The target was a phospholipid:diacylglycerol acyltransferase from the Terrabacteria group, or possibly one domain of it: MNCLVCSEQKHFYDQVRVRKEVFIIEQKVPIEEEYDVYDSDAIQFIVYDGEKPVGAARYRIVKKRGKIERVCILKEYRKKGVGRLLMNSMENHIKLHADVNELILNSQCTALDFYRRLGYQEFGDLFLDANIEHKSMKKLI

The starting binder was an antibody Fv, numbered sequentially along each chain: VH: EVQLVESGGGLVKPGGSLKLSCAASGFSIFKYEMSWVRQTPEKRLELVAHIFGFLDIIYYPDTVKGRFTISRDNAKNTLYLQMSSLKSEDTAMYYCTRGRENGRALAYWGQGTTLTVSS VL: DIVMTQSHKFMSTSVGDRVSITCKASQDVDEDLAWYQQRPGQSPKLLIYSADNRYTGVPDRFTGSGSGTDFTFTISSVQAEDLAVYYCQQYHGYSYTFGGGTKLEIK

Predicted starting complex, target first:
Amino acid sequence: MNCLVCSEQKHFYDQVRVRKEVFIIEQKVPIEEEYDVYDSDAIQFIVYDGEKPVGAARYRIVKKRGKIERVCILKEYRKKGVGRLLMNSMENHIKLHADVNELILNSQCTALDFYRRLGYQEFGDLFLDANIEHKSMKKLI
Amino acid sequence: EVQLVESGGGLVKPGGSLKLSCAASGFSIFKYEMSWVRQTPEKRLELVAHIFGFLDIIYYPDTVKGRFTISRDNAKNTLYLQMSSLKSEDTAMYYCTRGRENGRALAYWGQGTTLTVSS
Amino acid sequence: DIVMTQSHKFMSTSVGDRVSITCKASQDVDEDLAWYQQRPGQSPKLLIYSADNRYTGVPDRFTGSGSGTDFTFTISSVQAEDLAVYYCQQYHGYSYTFGGGTKLEIK
Repeated sequence: MNCLVCSEQKHFYDQVRVRKEVFIIEQKVPIEEEYDVYDSDAIQFIVYDGEKPVGAARYRIVKKRGKIERVCILKEYRKKGVGRLLMNSMENHIKLHADVNELILNSQCTALDFYRRLGYQEFGDLFLDANIEHKSMKKLI
Repeated sequence: EVQLVESGGGLVKPGGSLKLSCAASGFSIFKYEMSWVRQTPEKRLELVAHIFGFLDIIYYPDTVKGRFTISRDNAKNTLYLQMSSLKSEDTAMYYCTRGRENGRALAYWGQGTTLTVSS
Repeated sequence: DIVMTQSHKFMSTSVGDRVSITCKASQDVDEDLAWYQQRPGQSPKLLIYSADNRYTGVPDRFTGSGSGTDFTFTISSVQAEDLAVYYCQQYHGYSYTFGGGTKLEIK
């Protein structure tokens, strides 16, 4: 497993394809909600198993905080440490390259335990996004 | 060094068409925010068309929607603006622009090319 | 569309003075605001992005502040080469709109 910051055209297209498979095809998120203007603001991440793209995410800086978004892993690669690898890679990149001391994300309620194990704490109220219940989470770094 | 060079401006009669080109060098255009921004004779700046990053999502303000088409050829590293049904209000200096690294603020501007729409 | 208003079309100042230019958005734009300088006969140049971040190579005398709807651009000690028109611009969402510009004149 190898986690990369997207730098070449192939990396960006593979990143988009993993998000399509997970969010659009599997989770039925409308295409116009999955891809947005913030994709140009974000640093894009891709995870490969050999040549196969298997995980994707992005982060951007919002109000001096690292906002982690679009974390997704192909179904057959879940529960195999790919998510932890992806999150660790993004957090390390933020620490090295951004002048921020707090991370935020919006977790689907089914993924809260995954982020808790990574040291994120819930805050705010439950909300709906693409008809899926979410909860905001944060972590000091 | 990042450079943007616009070309294709000129004098056109109302109702006419014209295609602008923006040759980019020093970077590959495929992933960047790129826009056409015009400056009117009154010195007002207006977005004309925008391509959002590597996704090819496109925005047009209502003033040009249906008349203008932004496109790019990643192999030629060139951005285009096809304009049709031109009006006198379209008279302006047209700039090609690119967003900053990992952002949308317009960090790079070409020198511009002038379109005059006149009888 | 989000209307960006710069209340002063012209401002006169002297070398060494502090000057501030304001920009008001008709809607909340968070910190998605940029400031541009256009000297006579030149293309616009990015000075400030995300309301308060100086772009690479921009001198320390240029600063930005604000969030939401009210934004300020400040030159702490005006230089002769700062004769220009200054534009604010929001990039919140898909629509980009510019203020009408403020021309800084040096006495």

All structures were computed, and so was every verdict on whether binding rose, fell or held steady; nothing was measured.

The first mutant combined heavy G103->R with light Y94->R. Heavy G103, in CDR-H3, had only brushed target S40 and D41, while light Y94, in CDR-L3, had rested against target V37. Predicted binding was weaker, and the starting design remained the running best. Light R94 traded the V37 packing for hydrogen bonds to the backbone of target E32 and Y35. Heavy R103 landed near target R60, heavy E33 came close to target D41, and heavy R104 lost its salt bridge to that aspartate. Like charges and lost contacts probably outweighed the gains, which included a salt bridge from light E31 to target K63 and a hydrogen bond from light D32 to target Y38.

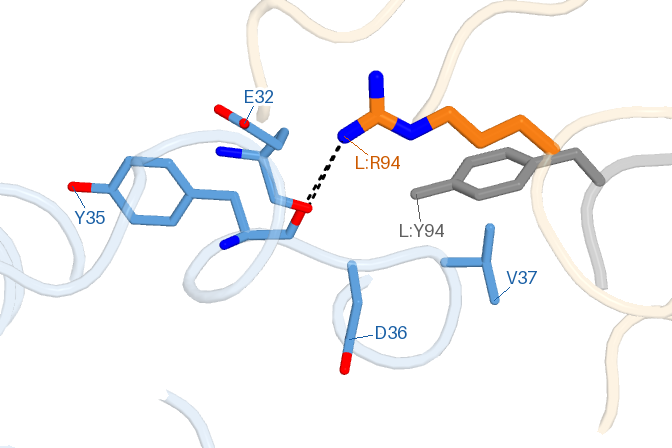
Light Y94->R is shown beside target E32, Y35 and V37, with the old side chain gray, the new one orange and the target's residues blue. Only one of the repeated predictions is pictured each time, with dashes for its possible hydrogen bonds; only those that persist from model to model count as bonds in the text.

Next came heavy K31->I alone, at a CDR-H1 position where the lysine had lain against F12 on a target helix. The substitution was predicted to diminish binding and was dropped. The mutant could not be placed reliably on the target, so there were no contacts to explain the loss.

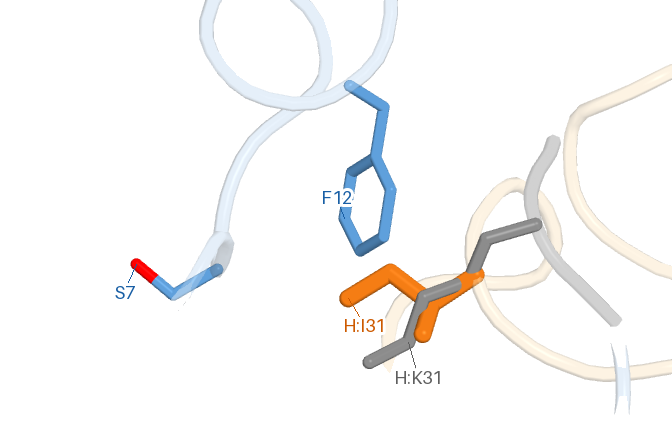
Heavy K31->I is shown with target S7 and F12.

Another mutant carried heavy F52->L and G53->S in CDR-H2, plus light E31->T and G93->D. Heavy F52 had packed against target V37. The others had made only glancing contacts: heavy G53 with target S40, light E31 with target K63, and light G93 with target V37. Predicted affinity was lower than for the starting design. Heavy L52 still met V37, heavy S53 settled against S40, and both light positions stayed peripheral. Heavy R104 gained contacts with target S40 and the V37 backbone, but heavy E33 lost its hydrogen bond to S40. That rearrangement may have been costly, though no single substitution could be blamed.

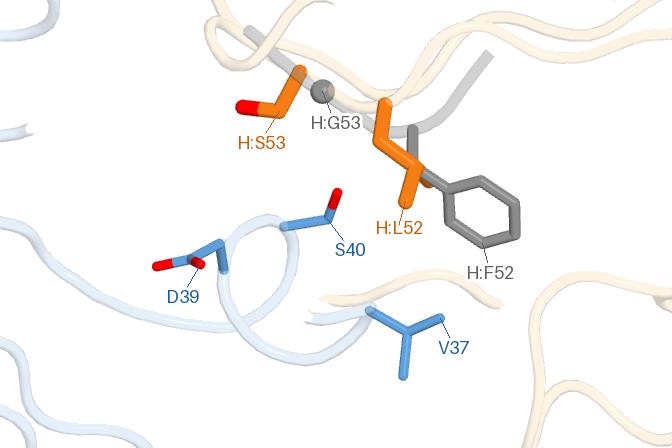
Heavy F52->L and G53->S appear alongside target V37, D39 and S40.

Heavy F30->N replaced a CDR-H1 ring that had lain across target E8, Q9 and F12. The modelled interaction got much weaker, and the phenylalanine stayed. No dependable binding pose emerged, but as a lone substitution this one pointed clearly to heavy position 30. A small polar amide presumably could not cover the helical surface that the ring had buried.

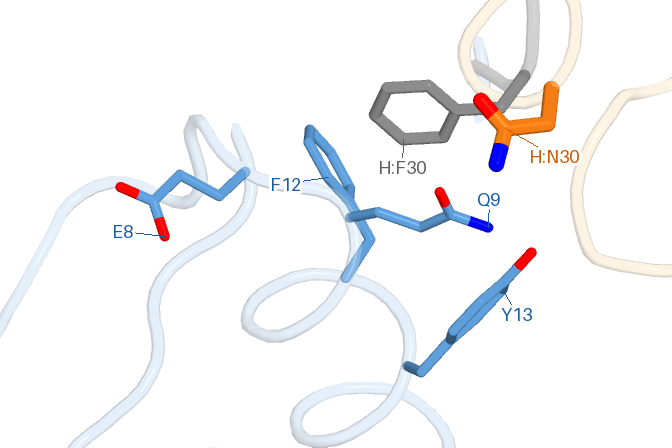
Heavy F30->N, laid onto the earlier design's pose, is shown with target E8, Q9, F12 and Y13.

Heavy F30->M was then tried with heavy E33->A, heavy G103->K and light D32->S. Heavy F30 had covered target E8, Q9 and F12, and heavy E33 had hydrogen-bonded to target S40. Heavy G103 had grazed target S40 and D41, as light D32 had target Y38. The set was predicted to destabilize the complex and was discarded. Heavy M30 packed only against Q9, heavy A33 could not supply the side-chain hydrogen bond, and light S32 had no lasting contact. New hydrogen bonds to the target backbone, from heavy K103 to I61 and from light E31 to K63, apparently did not make up the difference.

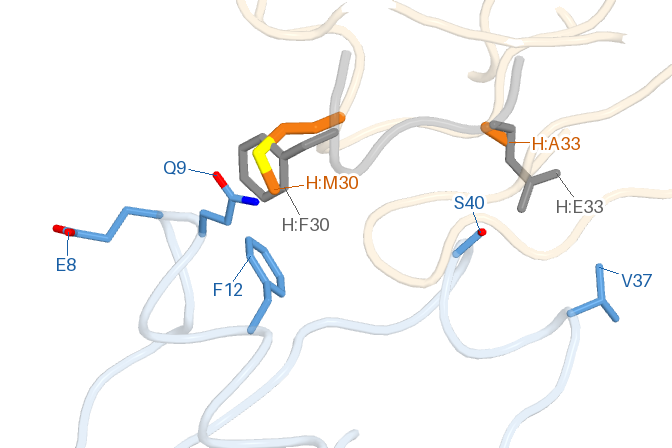
Heavy F30->M and E33->A are drawn with target E8, Q9, F12, V37 and S40.

The following mutant made heavy F30->L, F52->Y, F54->M and G103->M. Heavy F30 had sat on the target helix around Q9 and F12, heavy F52 on target V37, and heavy G103 at the edge of target S40 and D41. Heavy F54, in CDR-H2, had nestled among target F12, V16, D39 and Q44. Predicted binding was far weaker, leaving the starting design in place. The pose was too uncertain to read. Removing both rings that contacted target F12 was a plausible cause, although the other substitutions could have contributed.

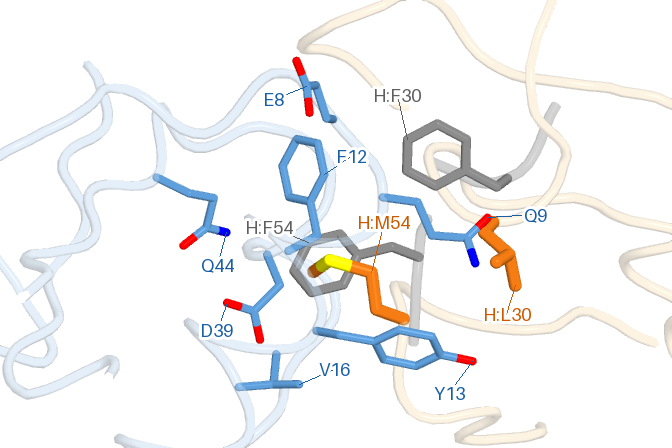
Heavy F54->M and F30->L are shown near target Q9, F12, V16, D39 and Q44.

Heavy F54->Y came paired with heavy N102->Y. The phenylalanine had occupied that same site among target F12, V16, D39 and Q44, while the CDR-H3 asparagine had skimmed target S40 through I43. The pair was predicted to boost binding and became the running best. Heavy Y54 kept its ring against F12 and V16 and added a hydrogen bond to Q44, and heavy Y102 packed against I43 on a target strand. Tyrosine seemed to suit a hydrophobic site with a polar partner at its rim, but either substitution could have driven the gain.

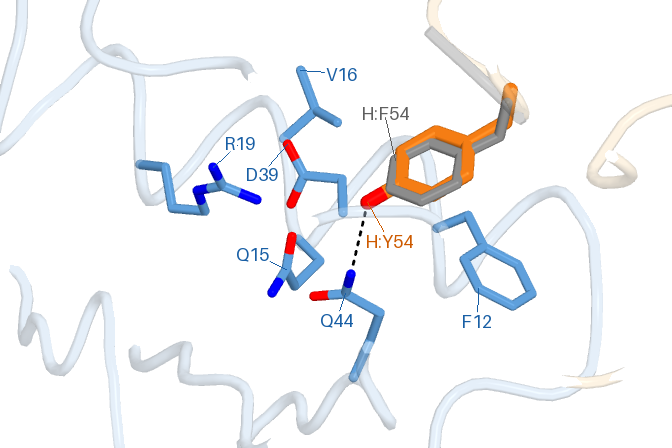
Heavy F54->Y is shown among target F12, V16, D39 and Q44.

On that background, heavy F52->N removed the ring that had leaned on target V37. Predicted affinity was higher, so the asparagine was carried forward. It made only a faint contact with target S40, and the salt bridge from light D30 to target K63 disappeared, so the contacts did not explain the improvement. Perhaps a small polar residue fitted more easily beside S40 than a bulky one.

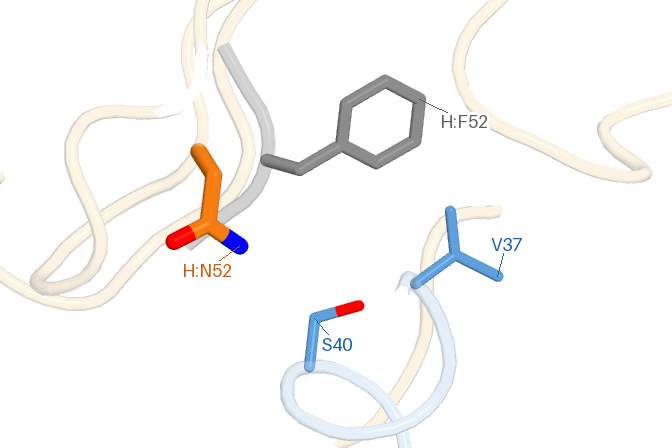
Heavy F52->N is drawn with target V37 and S40.

Heavy K31->I then returned on the new running best, again replacing a lysine that had touched target F12. The modelled interaction got weaker, and the lysine was retained. This time the isoleucine could be seen against F12, while neighbouring heavy F30 exchanged its contact with target E8 for one with Y13. The branched side chain may have nudged the loop, but that shift was no obvious reason for the loss.

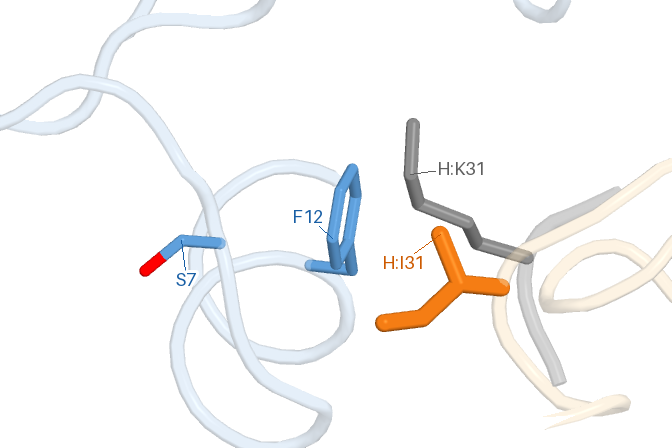
Heavy K31->I appears next to target S7 and F12.

The next mutant joined heavy L106->M to light D32->Y. Heavy L106, in CDR-H3, had made no persistent target contact, and light D32, in CDR-L1, had scarcely reached target Y38. Together they were predicted to stabilize the complex, and both were kept. Light Y32 packed against Y38 and hydrogen-bonded to target R60. Light E31 also gained a hydrogen bond to the backbone of target K63, and heavy R104 closed in on target S40. Since heavy M106 stayed out of the interface, the tyrosine was the likelier contributor, though it was not tested alone.

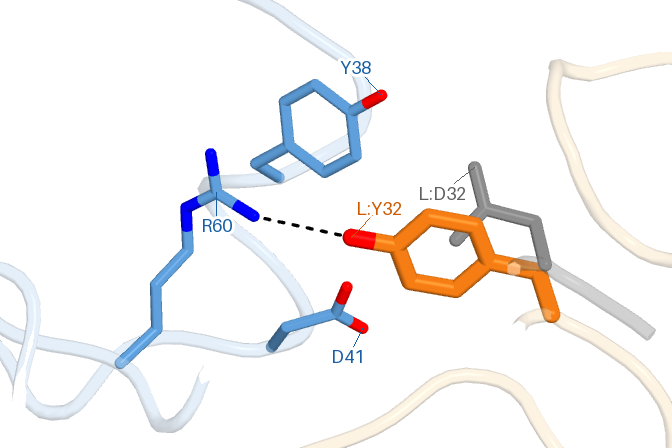
Light D32->Y is shown with target Y38, D41 and R60.

Heavy Y102->F and light G93->R followed. The tyrosine had rested on target I43, and the glycine had just reached target V37. Predicted binding was weaker than for the running best, so neither was adopted. Heavy F102 still covered I43, light R93 hydrogen-bonded to target Y38, and light D30 regained its salt bridge to target K63. However, light Y94 lost a hydrogen bond it had by then formed with the backbone of target V37. Replacing the glycine may have disturbed CDR-L3, or the missing hydroxyl at heavy 102 may have mattered.

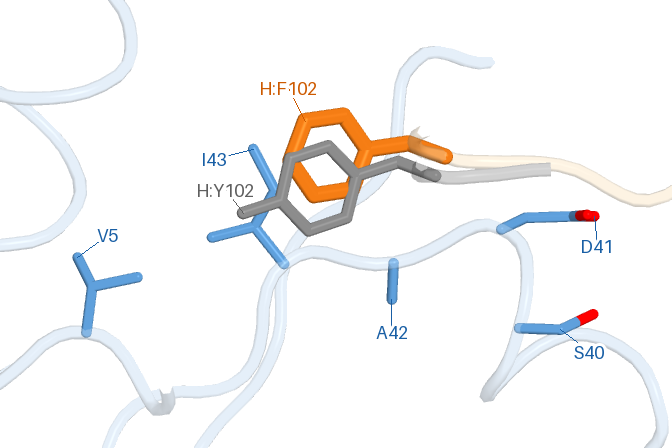
Heavy Y102->F is drawn beside target V5, D41, A42 and I43.

Heavy E33->D, N52->Y and Y102->N were then combined with light Y94->L. In the running best, heavy E33 and N52 both hydrogen-bonded to target S40, heavy Y102 lay on target I43, and light Y94 held target V37 through packing and a backbone hydrogen bond. The combination was predicted to diminish binding and was set aside. Packing largely survived, with heavy Y52 and light L94 against V37 and heavy N102 against I43. The hydrogen bonds did not, and the shorter heavy D33 hardly reached S40. Losing those polar contacts was the most likely cost.

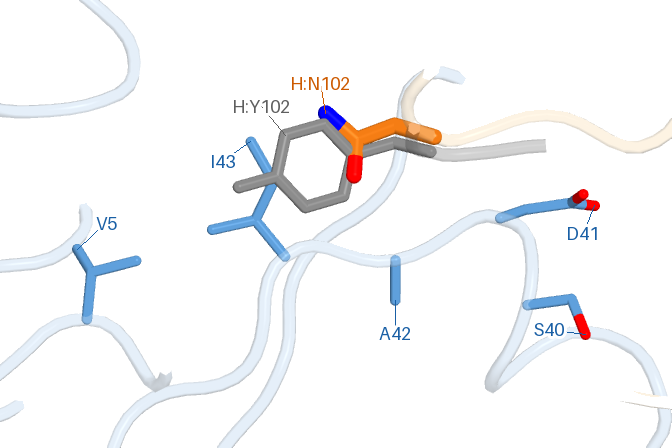
Heavy Y102->N is shown with target V5, S40, D41, A42 and I43.

Another mutant brought together heavy I29->F, K31->I, E33->T and D56->G. Heavy I29 and D56 had lacked any stable target contact, heavy K31 had lain on target F12, and heavy E33 had packed against and hydrogen-bonded to target S40. The modelled interaction got stronger, making this the running best. Heavy I31 still touched F12 and heavy T33 preserved the S40 hydrogen bond, while heavy F29 and G56 remained off the target. Removing acidic residues may have helped near the target's acidic surface, or the loops may have settled differently. Heavy K31->I had been unfavorable both times it came alone, so it may simply have been carried by its companions.

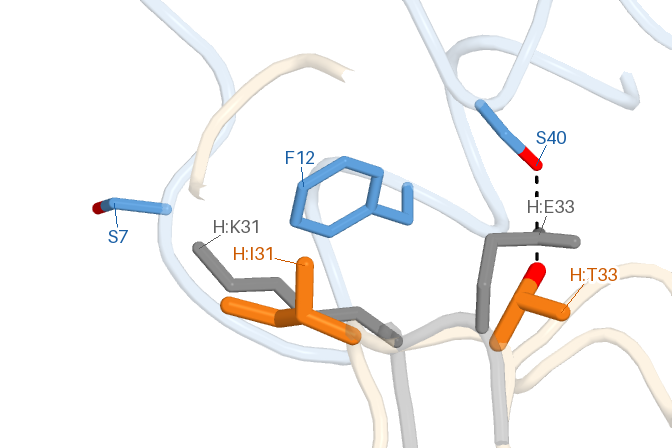
Heavy K31->I and E33->T appear with target S7, F12 and S40.

Heavy N52->F, Y54->D, I57->V and R104->F were tried next. Heavy N52 had hydrogen-bonded to target S40, heavy Y54 had engaged target F12, V16 and Q44, and heavy I57 had touched target Y35. Heavy R104 had lain along target V37 and S40 and formed a salt bridge with D41. Predicted affinity was much lower, and the running best stood. No trustworthy pose was obtained. Putting a carboxylate into a largely hydrophobic site and removing the salt bridge were both likely liabilities, but their effects could not be separated.

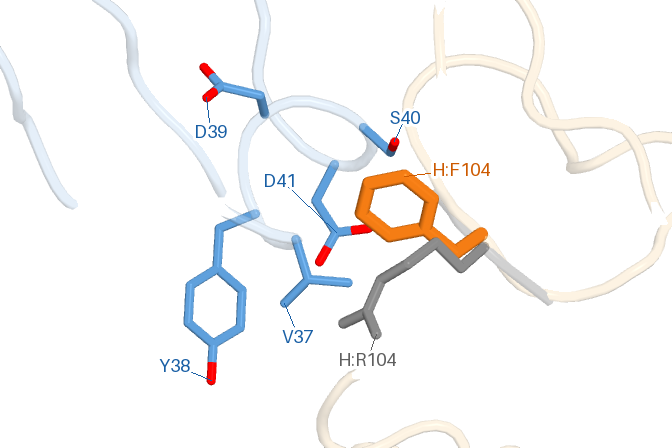
Heavy R104->F, laid onto the earlier design's pose, is shown with target V37, S40 and D41.

Heavy Y54->F was paired with heavy G103->L. The tyrosine had packed against target F12 and V16 and hydrogen-bonded to Q44, and the glycine by now shared a backbone-to-backbone hydrogen bond with target S40. This mutant was predicted to destabilize the complex severely and was not kept. Heavy F54 retained the packing, but both hydrogen bonds vanished, and heavy L103 only grazed target S40 and D41. A new backbone hydrogen bond between light H92 and target Y38 did not compensate. Glycine probably let CDR-H3 approach S40 closely, though the lost hydroxyl may have mattered too.

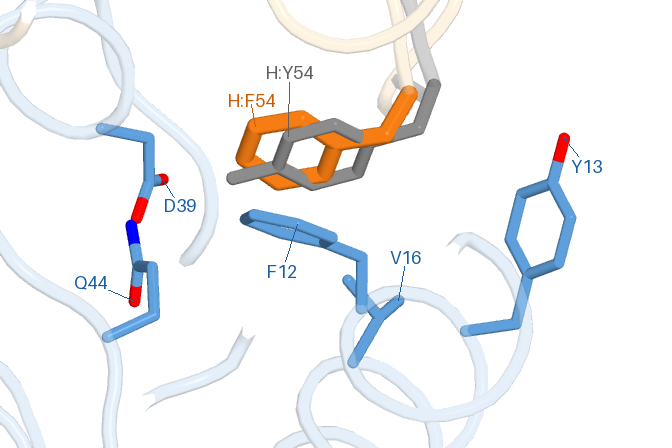
Heavy Y54->F is drawn among target F12, V16, D39 and Q44.

The best design overall carried heavy I29->F, K31->I, E33->T, F52->N, F54->Y, D56->G, N102->Y and L106->M, with light D32->Y. Its predicted binding was far stronger than the starting design's, and its interface was modelled with confidence.

Its sequence was: VH: EVQLVESGGGLVKPGGSLKLSCAASGFSFFIYTMSWVRQTPEKRLELVAHINGYLGIIYYPDTVKGRFTISRDNAKNTLYLQMSSLKSEDTAMYYCTRGREYGRAMAYWGQGTTLTVSS VL: DIVMTQSHKFMSTSVGDRVSITCKASQDVDEYLAWYQQRPGQSPKLLIYSADNRYTGVPDRFTGSGSGTDFTFTISSVQAEDLAVYYCQQYHGYSYTFGGGTKLEIK

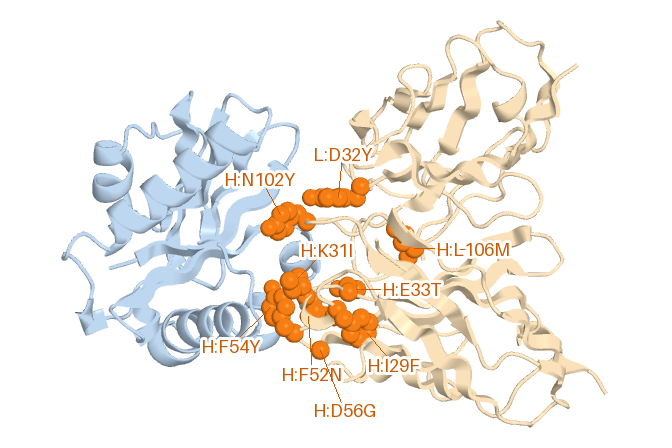
The whole final complex is shown with the target pale blue, the binder pale orange and the side chains that differ from the start as orange spheres.

The predictions favored aromatic rings against the target helix bearing F12 and V16: phenylalanine at heavy 30, and tyrosine at heavy 54, where it also reached target Q44. Around target S40 they favored small, neutral hydrogen-bonding residues, namely heavy T33 and N52 and the backbone of heavy G103, with heavy R104 supplying a positive charge for target D41. Tyrosines filled out the interface, with heavy Y102 on target I43, light Y32 on target Y38 and R60, and light Y94 on target V37. Aliphatic heavy L55 and I57 covered target Y35, while acidic or polar light E31, D52 and N53 met the target's loop lysines K63 and K64.

The predictions argued against removing the rings at heavy 30 and 54, crowding heavy 52, or giving up the hydrogen bonds to target S40 and the salt bridge to D41. Every mutant that replaced heavy G103, light G93 or light Y94 also had weaker predicted binding, even when it gained polar contacts. Those substitutions always came with others, however, so the firmest preferences were those isolated by single substitutions: phenylalanine over asparagine at heavy 30, and the reverse at heavy 52.